# Design review: an antibody Fv against a Thermoproteus ASCH domain-containing protein

The starting design was an antibody Fv set against the strands and adjoining loops of an ASCH domain-containing protein from Thermoproteus. All structures and effects on binding described here were computed, not measured.

Target sequence: MREEMGPILSFKEKYLERVLSGEKRVTIRLGALRPRFQLVYIACCGMLYGEAVITKVEYLRLRDIGEDVLREEGFGSLEEALSELRGLYPRIDLDDVVSVIRFSLIRRYEKPISINAIKRT

Starting design: VH: QVQLVESGGGVVRPGRSLRLSCAASGFPFQFYDMNWVRQAPGKGLEWVAYIYMDGSKKYYRDSVKGRFTISRDDSKNTLYLQMNSLRTEDTAVYYCARLNPLLELLRRGGGYSTVWGLGTTVTVSS VL: DIVMTQSPLSLSVTPGEPASISCRSSQSLLKNGEVSFLDWYLQKPGHSPQLLIYLATYRASGVPDRFSGSGSGTEYTLKISRVEAEDVGVYYCMQSYETPYTFGQGTKLEIK

This is the structural model for those sequences.
Amino acid sequence: MREEMGPILSFKEKYLERVLSGEKRVTIRLGALRPRFQLVYIACCGMLYGEAVITKVEYLRLRDIGEDVLREEGFGSLEEALSELRGLYPRIDLDDVVSVIRFSLIRRYEKPISINAIKRT
Amino acid sequence: QVQLVESGGGVVRPGRSLRLSCAASGFPFQFYDMNWVRQAPGKGLEWVAYIYMDGSKKYYRDSVKGRFTISRDDSKNTLYLQMNSLRTEDTAVYYCARLNPLLELLRRGGGYSTVWGLGTTVTVSS
Amino acid sequence: DIVMTQSPLSLSVTPGEPASISCRSSQSLLKNGEVSFLDWYLQKPGHSPQLLIYLATYRASGVPDRFSGSGSGTEYTLKISRVEAEDVGVYYCMQSYETPYTFGQGTKLEIK
Repeated sequence: MREEMGPILSFKEKYLERVLSGEKRVTIRLGALRPRFQLVYIACCGMLYGEAVITKVEYLRLRDIGEDVLREEGFGSLEEALSELRGLYPRIDLDDVVSVIRFSLIRRYEKPISINAIKRT
Repeated sequence: QVQLVESGGGVVRPGRSLRLSCAASGFPFQFYDMNWVRQAPGKGLEWVAYIYMDGSKKYYRDSVKGRFTISRDDSKNTLYLQMNSLRTEDTAVYYCARLNPLLELLRRGGGYSTVWGLGTTVTVSS
Repeated sequence: DIVMTQSPLSLSVTPGEPASISCRSSQSLLKNGEVSFLDWYLQKPGHSPQLLIYLATYRASGVPDRFSGSGSGTEYTLKISRVEAEDVGVYYCMQSYETPYTFGQGTKLEIK
């Protein structure tokens, strides 16, 4: 069963500059997420920083993540990836289904936009 | 209600100038890119100019480049089109338009839709 | 500039019958090989344009499901499964792939 993903793709602050420079082009998320739109916002810290296109979504068990994905994420091993993901998903394990989401940045904003300001108006 | 209202159209002779205004209401204007689109009498739609939400980039169709200037004043929720050296070929109804409403998906109620004004008429004739 | 070519330029349809409008671009509108930056608009007589379809296939808010968009690359189609009297007007495709944004010439749809 797949959960629908909204138009926002959020990142921890430590990954943000790699995303906005185009260096980071893949992200791993817990669950089988189906994007509602292929055009998404890049978000961090309550702010929007740019727009991206989702180019591919794959569903597989975390243990089956390919070495290419690990390298692109900057992980030296599957164990390192599991450790990082447990910071967000404390109960994640190697048999859990994950979404490997590939994306391409299409616009970087010069001034980030507050998500709360959009919602209040 | 989300609304765009254009003003400043009129009848002028070739070579003269006009400034169009577009008053926005019902949405947070400063977060949206804005466009001018025109339609000559009995003709199709023609994109004219585009400005980023932060004003950092402006784009024009070739036939108006150097003569027209798009600008915005977020404190007044107003989009402008300064039209200099007007030609008879510029005769049209000018629409102010928000063509990419993706941010509306974040405000709930979530459709993807554009907003257009009713237009203001510019007639350039000798 | 990307040239957008519509066909037919005029269309007369019996109410309840289907209609189909084609739009061809002079270059691909696929960004990153996946997403087509092609929109469809309807301008009803005496009104400002309104969005029908965005990104080639997605219906805008409030648009009836009898409208559908398809196509990719350089060829796109708008279909109306059963034309109604309220569908009268001029239909435009527009590319938002790169500036200057460009419209097709328009297709006038009338009821027989």

The prefixes H: and L: mark the binder's heavy and light chains, and unprefixed residues belong to the target. Numbering is sequential along each chain.

In CDR-H3, H:Leu102, H:Leu103, H:Leu105 and H:Leu106 covered a hydrophobic surface including Phe37, Leu39, Tyr41 and Ile118. H:Phe31 and H:Met53 met Ile113, while H:Asp33 formed a salt bridge with Arg107 and H:Asp54 lay near the like-charged Glu110. CDR-L1 rested on the strands bearing Val53, Thr55, Ser104 and Ile106.

## The Leu39 surface and CDR-L1

Round 1 tried H:L102G + L:E34D. H:Leu102 had rested on Leu39 and Tyr41, and L:Glu34 on Thr55. The predicted interaction suffered badly, and the starting design remained the running best. The variant could not be placed reliably. Glycine probably left hydrophobic surface uncovered and loosened CDR-H3.

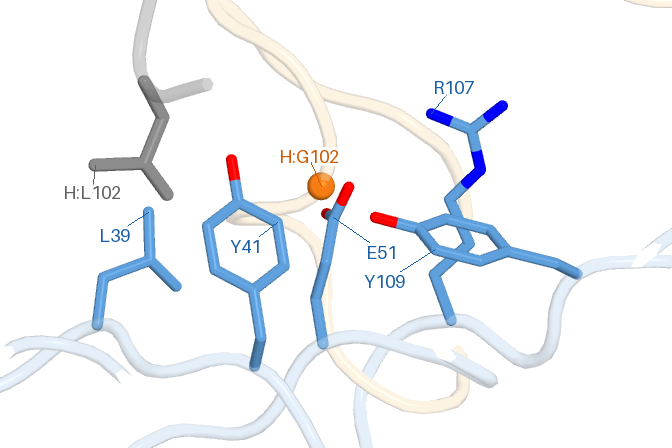
H:L102G is overlaid on the earlier pose, with the old side chain gray, the new residue orange, and target Leu39, Tyr41 and Glu51 blue. Each close-up shows one of several predicted models, with close polar atoms joined by dashes; only those that persist from model to model count as bonds in the text.

Round 2 paired L:E34D + L:T57V. L:Glu34 had touched Thr55, while L:Thr57 had no lasting contact. The variant showed improved predicted binding and became the running best, carrying both replacements forward. In a shifted pose, L:Asp34 formed a salt bridge with Arg25 and a hydrogen bond with Ser104, and L:Asn32 gained a backbone hydrogen bond to Arg25. H:Lys57 paired with Glu110, which no longer lay close to H:Asp54, and H:Tyr52 left Arg107. The shorter acid plausibly fitted this polar site better, although an indirect contribution from L:Val57, still off the target, could not be excluded.

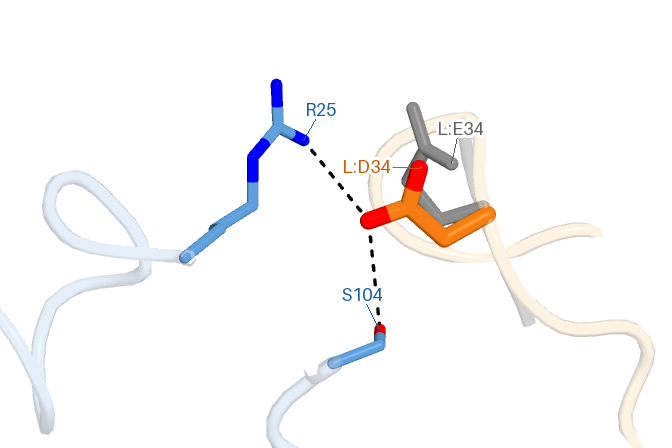
L:E34D is shown in the new pose with target Arg25 and Ser104.

## Around Glu110, Tyr41 and Val53

Round 3 introduced H:Y52N + L:V35N. H:Tyr52 had lain against Glu110 and hydrogen-bonded to its backbone, and L:Val35 had covered Val53. Against the running best, the pair was predicted to make a far poorer binder. No dependable pose emerged. Asparagine may have been too short to replace the tyrosine and too polar to suit Val53.

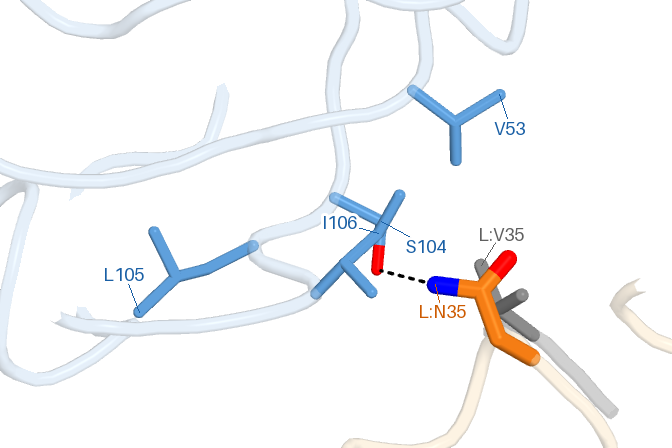
L:V35N is shown with target Val53, Ser104 and Ile106.

Round 4 tested H:L103G + H:G109P. H:Leu103 had engaged Tyr41 through packing and a backbone hydrogen bond, whereas H:Gly109 only grazed Phe37. The computed interaction suffered heavily, and the binder's position became uncertain. Glycine can still make backbone bonds, so lost packing or an altered loop shape seemed likelier causes.

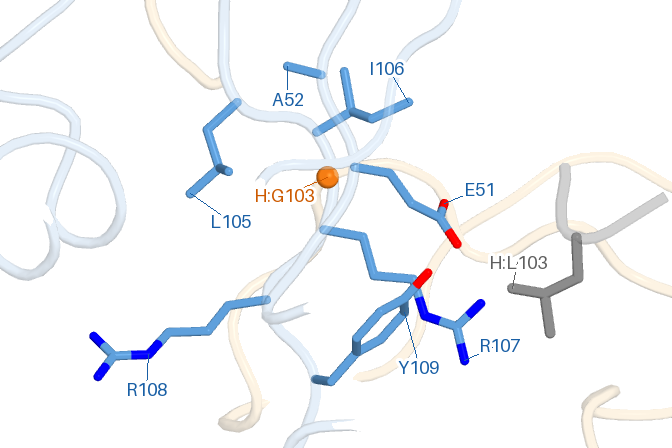
H:L103G is overlaid on the earlier pose near target Glu51, Arg107 and Tyr109.

Round 5 combined H:Y52R + L:Y58F. H:Tyr52 had contacted Glu110, and L:Tyr58 had spanned Gln38 and Val53. The variant showed sharply reduced predicted binding. H:Arg52 formed a salt bridge with Glu110 but approached the positive Arg107, and H:Lys57 lost its own bridge. L:Phe58 kept only Gln38, and L:Leu55 also left Val53. The arginine apparently traded one ion pair for another while adding repulsion.

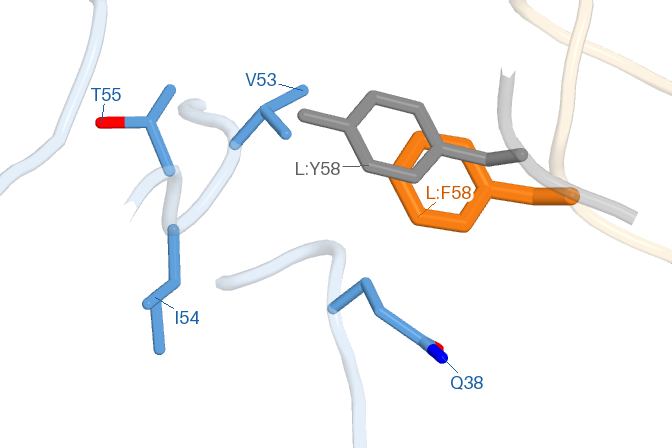
L:Y58F is shown with target Gln38, Val53 and Thr55.

Round 6 made H:L103I + L:D34S. H:Leu103 had held Tyr41, and L:Asp34 had bonded to Arg25 and Ser104. These replacements were predicted to leave a much poorer binder than the running best. H:Ile103 preserved the Tyr41 contacts and reached Ile118, but L:Ser34 merely touched Thr55, and L:Asn32 lost its bond to Arg25. Losing both links to Arg25 was the more evident explanation.

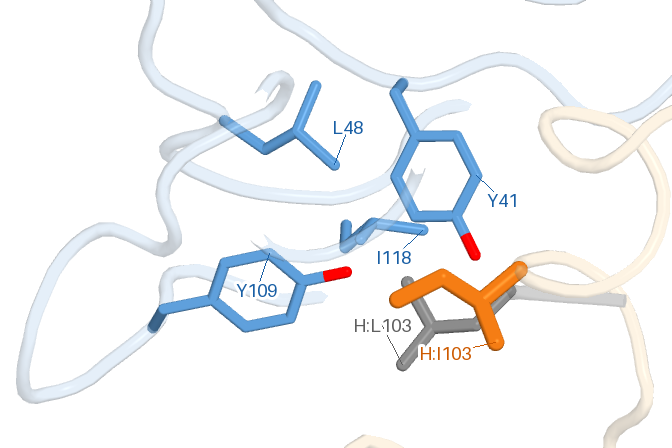
H:L103I is shown with target Tyr41, Tyr109 and Ile118.

Round 7 tried H:Y52M + L:D34P, replacing the tyrosine at Glu110 and the aspartate at Arg25 and Ser104. The modelled interaction suffered. H:Met52 only brushed Arg107, L:Pro34 sat on Thr55, and L:Asn32 again let go of Arg25. Neither nonpolar side chain could reproduce the earlier polar bonds, which probably accounted for the decline.

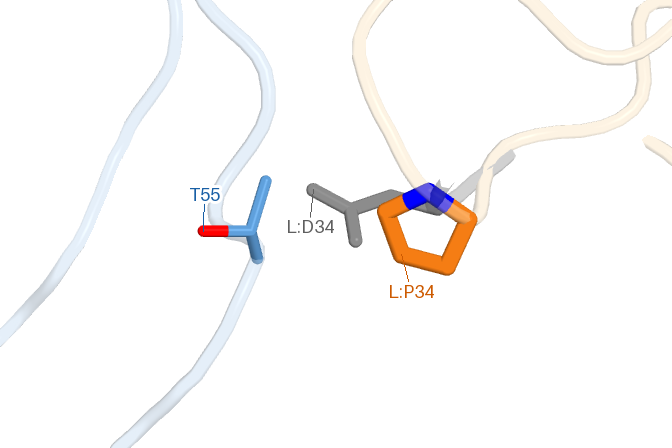
L:D34P is shown in the new pose beside target Thr55.

## The Phe37 edge and the strand face

Round 8 tested H:L105I + H:G110A. H:Leu105 had leaned on Pro7 and Phe37, and H:Gly110 had skimmed Phe37. The variant showed essentially unchanged predicted binding and was not carried forward. Both positions kept their contacts, suggesting that this edge tolerated modest nonpolar changes.

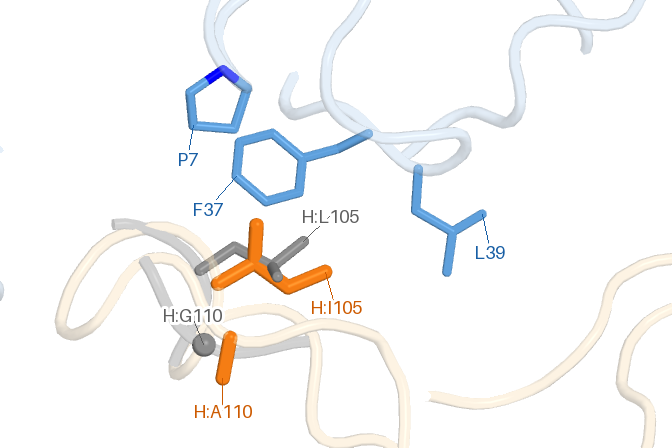
H:L105I + H:G110A are shown with target Pro7, Phe37 and Leu39.

Round 9 introduced H:D33R + L:L55I. H:Asp33 had paired with Arg107, and L:Leu55 had covered Val53 and Ile106. Compared with the running best, the result was predicted to be a far poorer binder. It had no reliable pose. Reversing the charge opposite Arg107 was the likeliest cause, though the isoleucine was never tested alone.

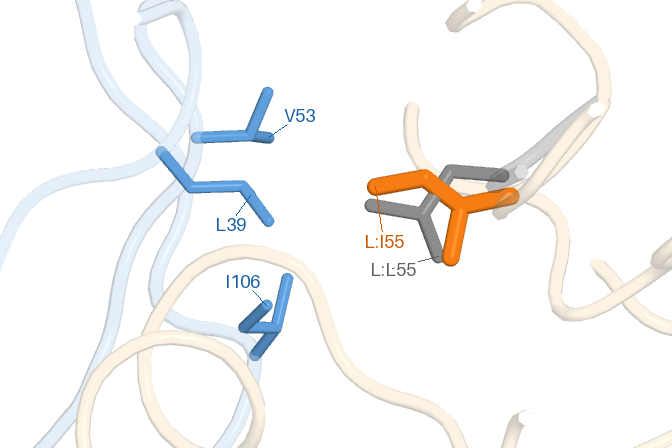
L:L55I is overlaid on the earlier pose with target Leu39, Val53 and Ile106.

Round 10 paired H:G110M + L:V35P. H:Gly110 had scarcely reached Phe37, while L:Val35 had rested on Val53. The predicted interaction suffered severely, and no settled arrangement was found. Proline might have distorted CDR-L1 next to L:Asp34, or methionine might have crowded CDR-H3 where alanine had fitted.

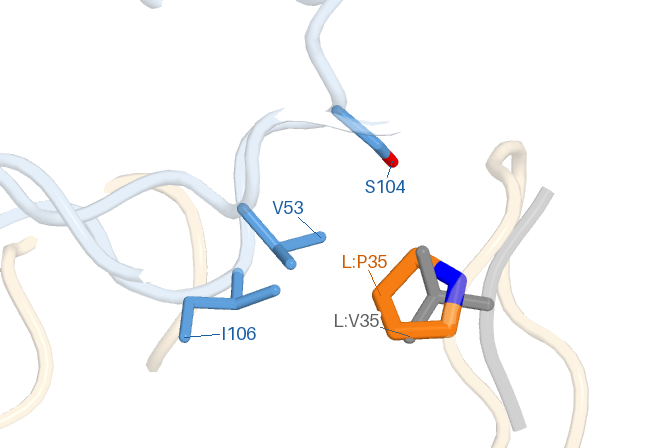
L:V35P is overlaid on the earlier pose with target Val53, Ser104 and Ile106.

Round 11 made L:N32Y + L:D34S. Both old residues had bonded to Arg25, and the aspartate also to Ser104. The variant showed greatly reduced computed binding. The pose moved, putting L:Tyr32 on Val53 and Ile106 and leaving L:Ser34 in faint contact with Gln38. The bridge from H:Lys57 to Glu110 also disappeared. New aromatic packing apparently could not repay the lost polar bonds.

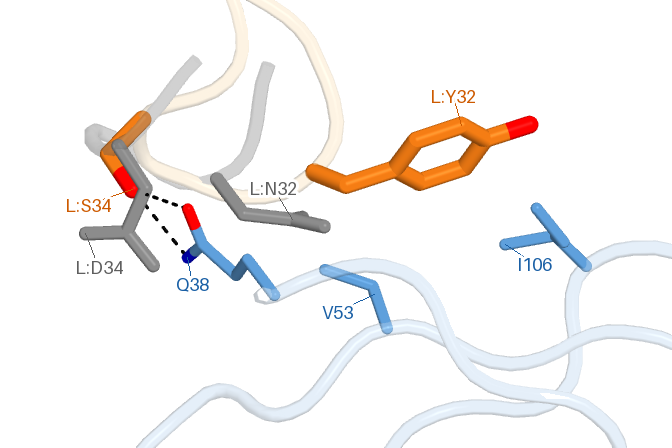
L:N32Y + L:D34S are shown in the new pose with target Gln38, Val53 and Ile106.

## CDR-H1 and the target's C-terminal segment

Round 12 combined H:P28S + H:F31Y. H:Pro28 had touched Thr121, and H:Phe31 had met Ile113, Ala117, Ile118 and Thr121. Against the running best, the pair was predicted to make a better binder, and both replacements were carried forward. H:Ser28 made no persistent contact, and H:Tyr31 kept only Ile113 and Ala117. L:Val35 gained Ser104, but H:Leu106 left Ile8 and H:Arg107 lost its hydrogen bond to Thr121. These contacts did not explain the gain, and neither replacement could be credited alone.

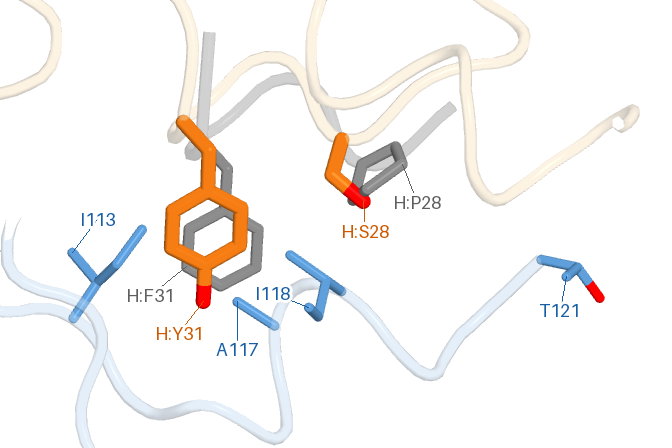
H:P28S + H:F31Y are shown with target Ile113, Ala117, Ile118 and Thr121.

Round 13 tried H:Y31F + H:L105F. H:Tyr31 had lain on Ile113 and Ala117, and H:Leu105 on Phe37. The modelled interaction suffered greatly. H:Phe31 touched Ile113, Ile118 and Thr121, while H:Phe105 stayed on Phe37, so the contacts offered no clear cause. Either the missing hydroxyl or the bulkier ring in CDR-H3 could have been responsible.

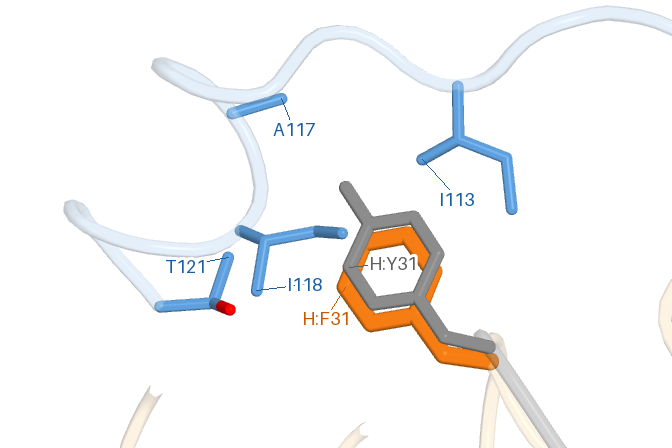
H:Y31F is shown with target Ile113, Ala117, Ile118 and Thr121.

## CDR-L1 at Arg25 and Ser104

Round 14 tested L:N32Y + L:Y58K. L:Asn32 had hydrogen-bonded to Arg25 and the Leu105 backbone, and L:Tyr58 had covered Gln38 and Val53. The variant showed much weaker predicted binding. In a shifted pose, L:Tyr32 lay across Val53, Ser104 and Ile106, L:Lys58 hardly reached Gln38, and H:Tyr52 left Glu110. Both variants with L:Tyr32 had moved, suggesting that the ring did not fit the existing arrangement.

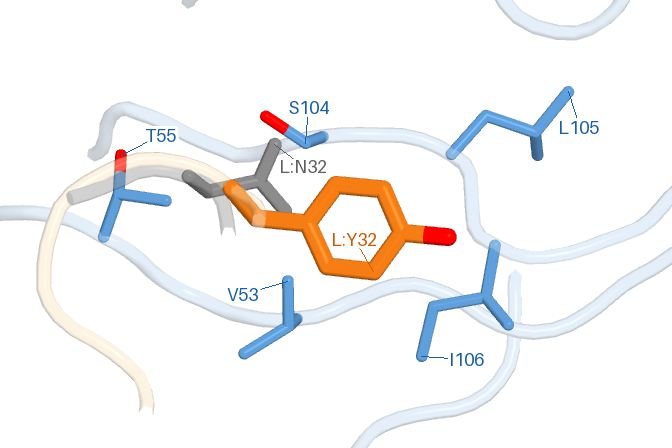
L:N32Y is shown in the new pose with target Val53, Ser104 and Ile106.

Round 15 introduced H:N100P + L:N32G. H:Asn100 had hydrogen-bonded to Glu51, and L:Asn32 to Arg25 and Leu105. The pair was predicted to leave a far poorer binder than the running best. No trustworthy pose resulted. Removing both amides probably cost hydrogen bonds, and either replacement could have reshaped its loop.

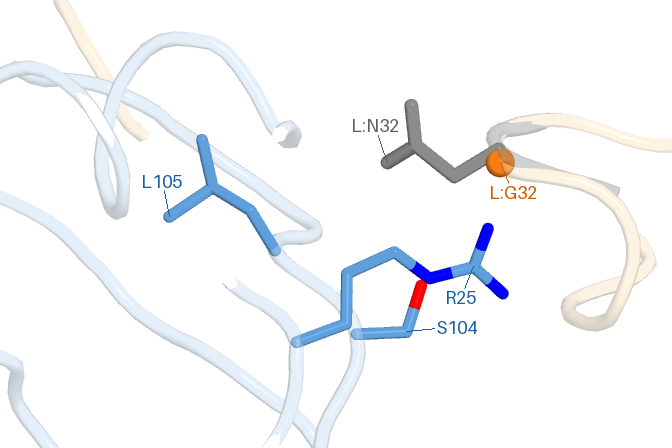
L:N32G is overlaid on the earlier pose with target Arg25, Ser104 and Leu105.

Round 16 made L:D34Q + L:V35L. L:Asp34 had paired with Arg25, and L:Val35 had touched Val53 and Ser104. The predicted interaction suffered badly. L:Gln34 met Arg25 and Ser104 without a salt bridge, and L:Leu35 additionally reached Ile106. Hydrogen bonds from L:Asn32 to Arg25 and H:Tyr52 to Glu110 were lost. Extra packing seemingly did not compensate for the missing charge and bonds.

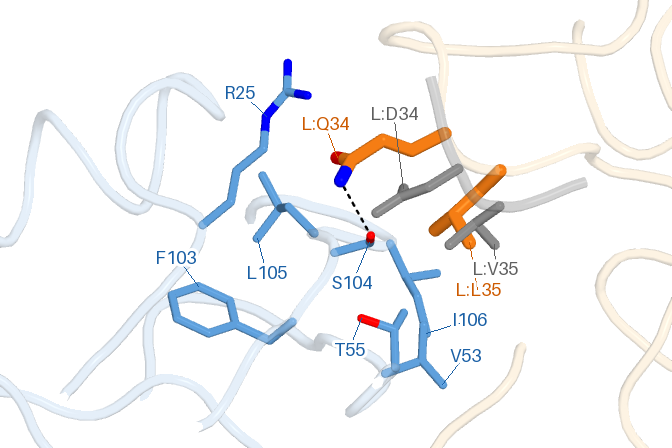
L:D34Q + L:V35L are shown with target Arg25, Val53, Ser104 and Ile106.

## The whole interface

The overall best came from round 12 and carried H:P28S + H:F31Y + L:E34D + L:T57V. It was predicted to bind far better than the start, with moderate confidence in the modelled interface.

Final design: VH: QVQLVESGGGVVRPGRSLRLSCAASGFSFQYYDMNWVRQAPGKGLEWVAYIYMDGSKKYYRDSVKGRFTISRDDSKNTLYLQMNSLRTEDTAVYYCARLNPLLELLRRGGGYSTVWGLGTTVTVSS VL: DIVMTQSPLSLSVTPGEPASISCRSSQSLLKNGDVSFLDWYLQKPGHSPQLLIYLAVYRASGVPDRFSGSGSGTEYTLKISRVEAEDVGVYYCMQSYETPYTFGQGTKLEIK

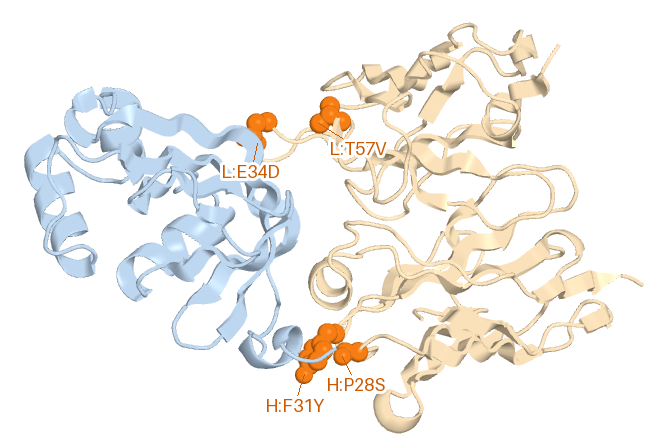
The final complex is shown with the target pale blue, the binder pale orange, and side chains that differ from the start as orange spheres.

The predictions favored a hydrophobic center bordered by closely fitted polar contacts, although paired replacements made each single-position preference an inference. The center used aliphatic side chains at H:102, H:103, H:105 and H:106 around Phe37, Leu39, Tyr41 and Ile118, with L:Val35, L:Leu55 and L:Tyr58 covering Val53. Near Ile113, H:Tyr31 was favored together with H:Ser28.

At the border, the predictions favored short acids at L:34 and H:33, facing Arg25 and Arg107 respectively. They also favored keeping the small amides L:Asn32 and H:Asn100 for hydrogen bonding, and H:Tyr52 and H:Lys57 at Glu110.

They disfavored arginine near the target's Arg107, neutral residues at L:34, tyrosine at L:32, and glycine or proline in place of loop residues that held the target. Added packing never improved predicted binding in a variant that gave up the bonds to Arg25.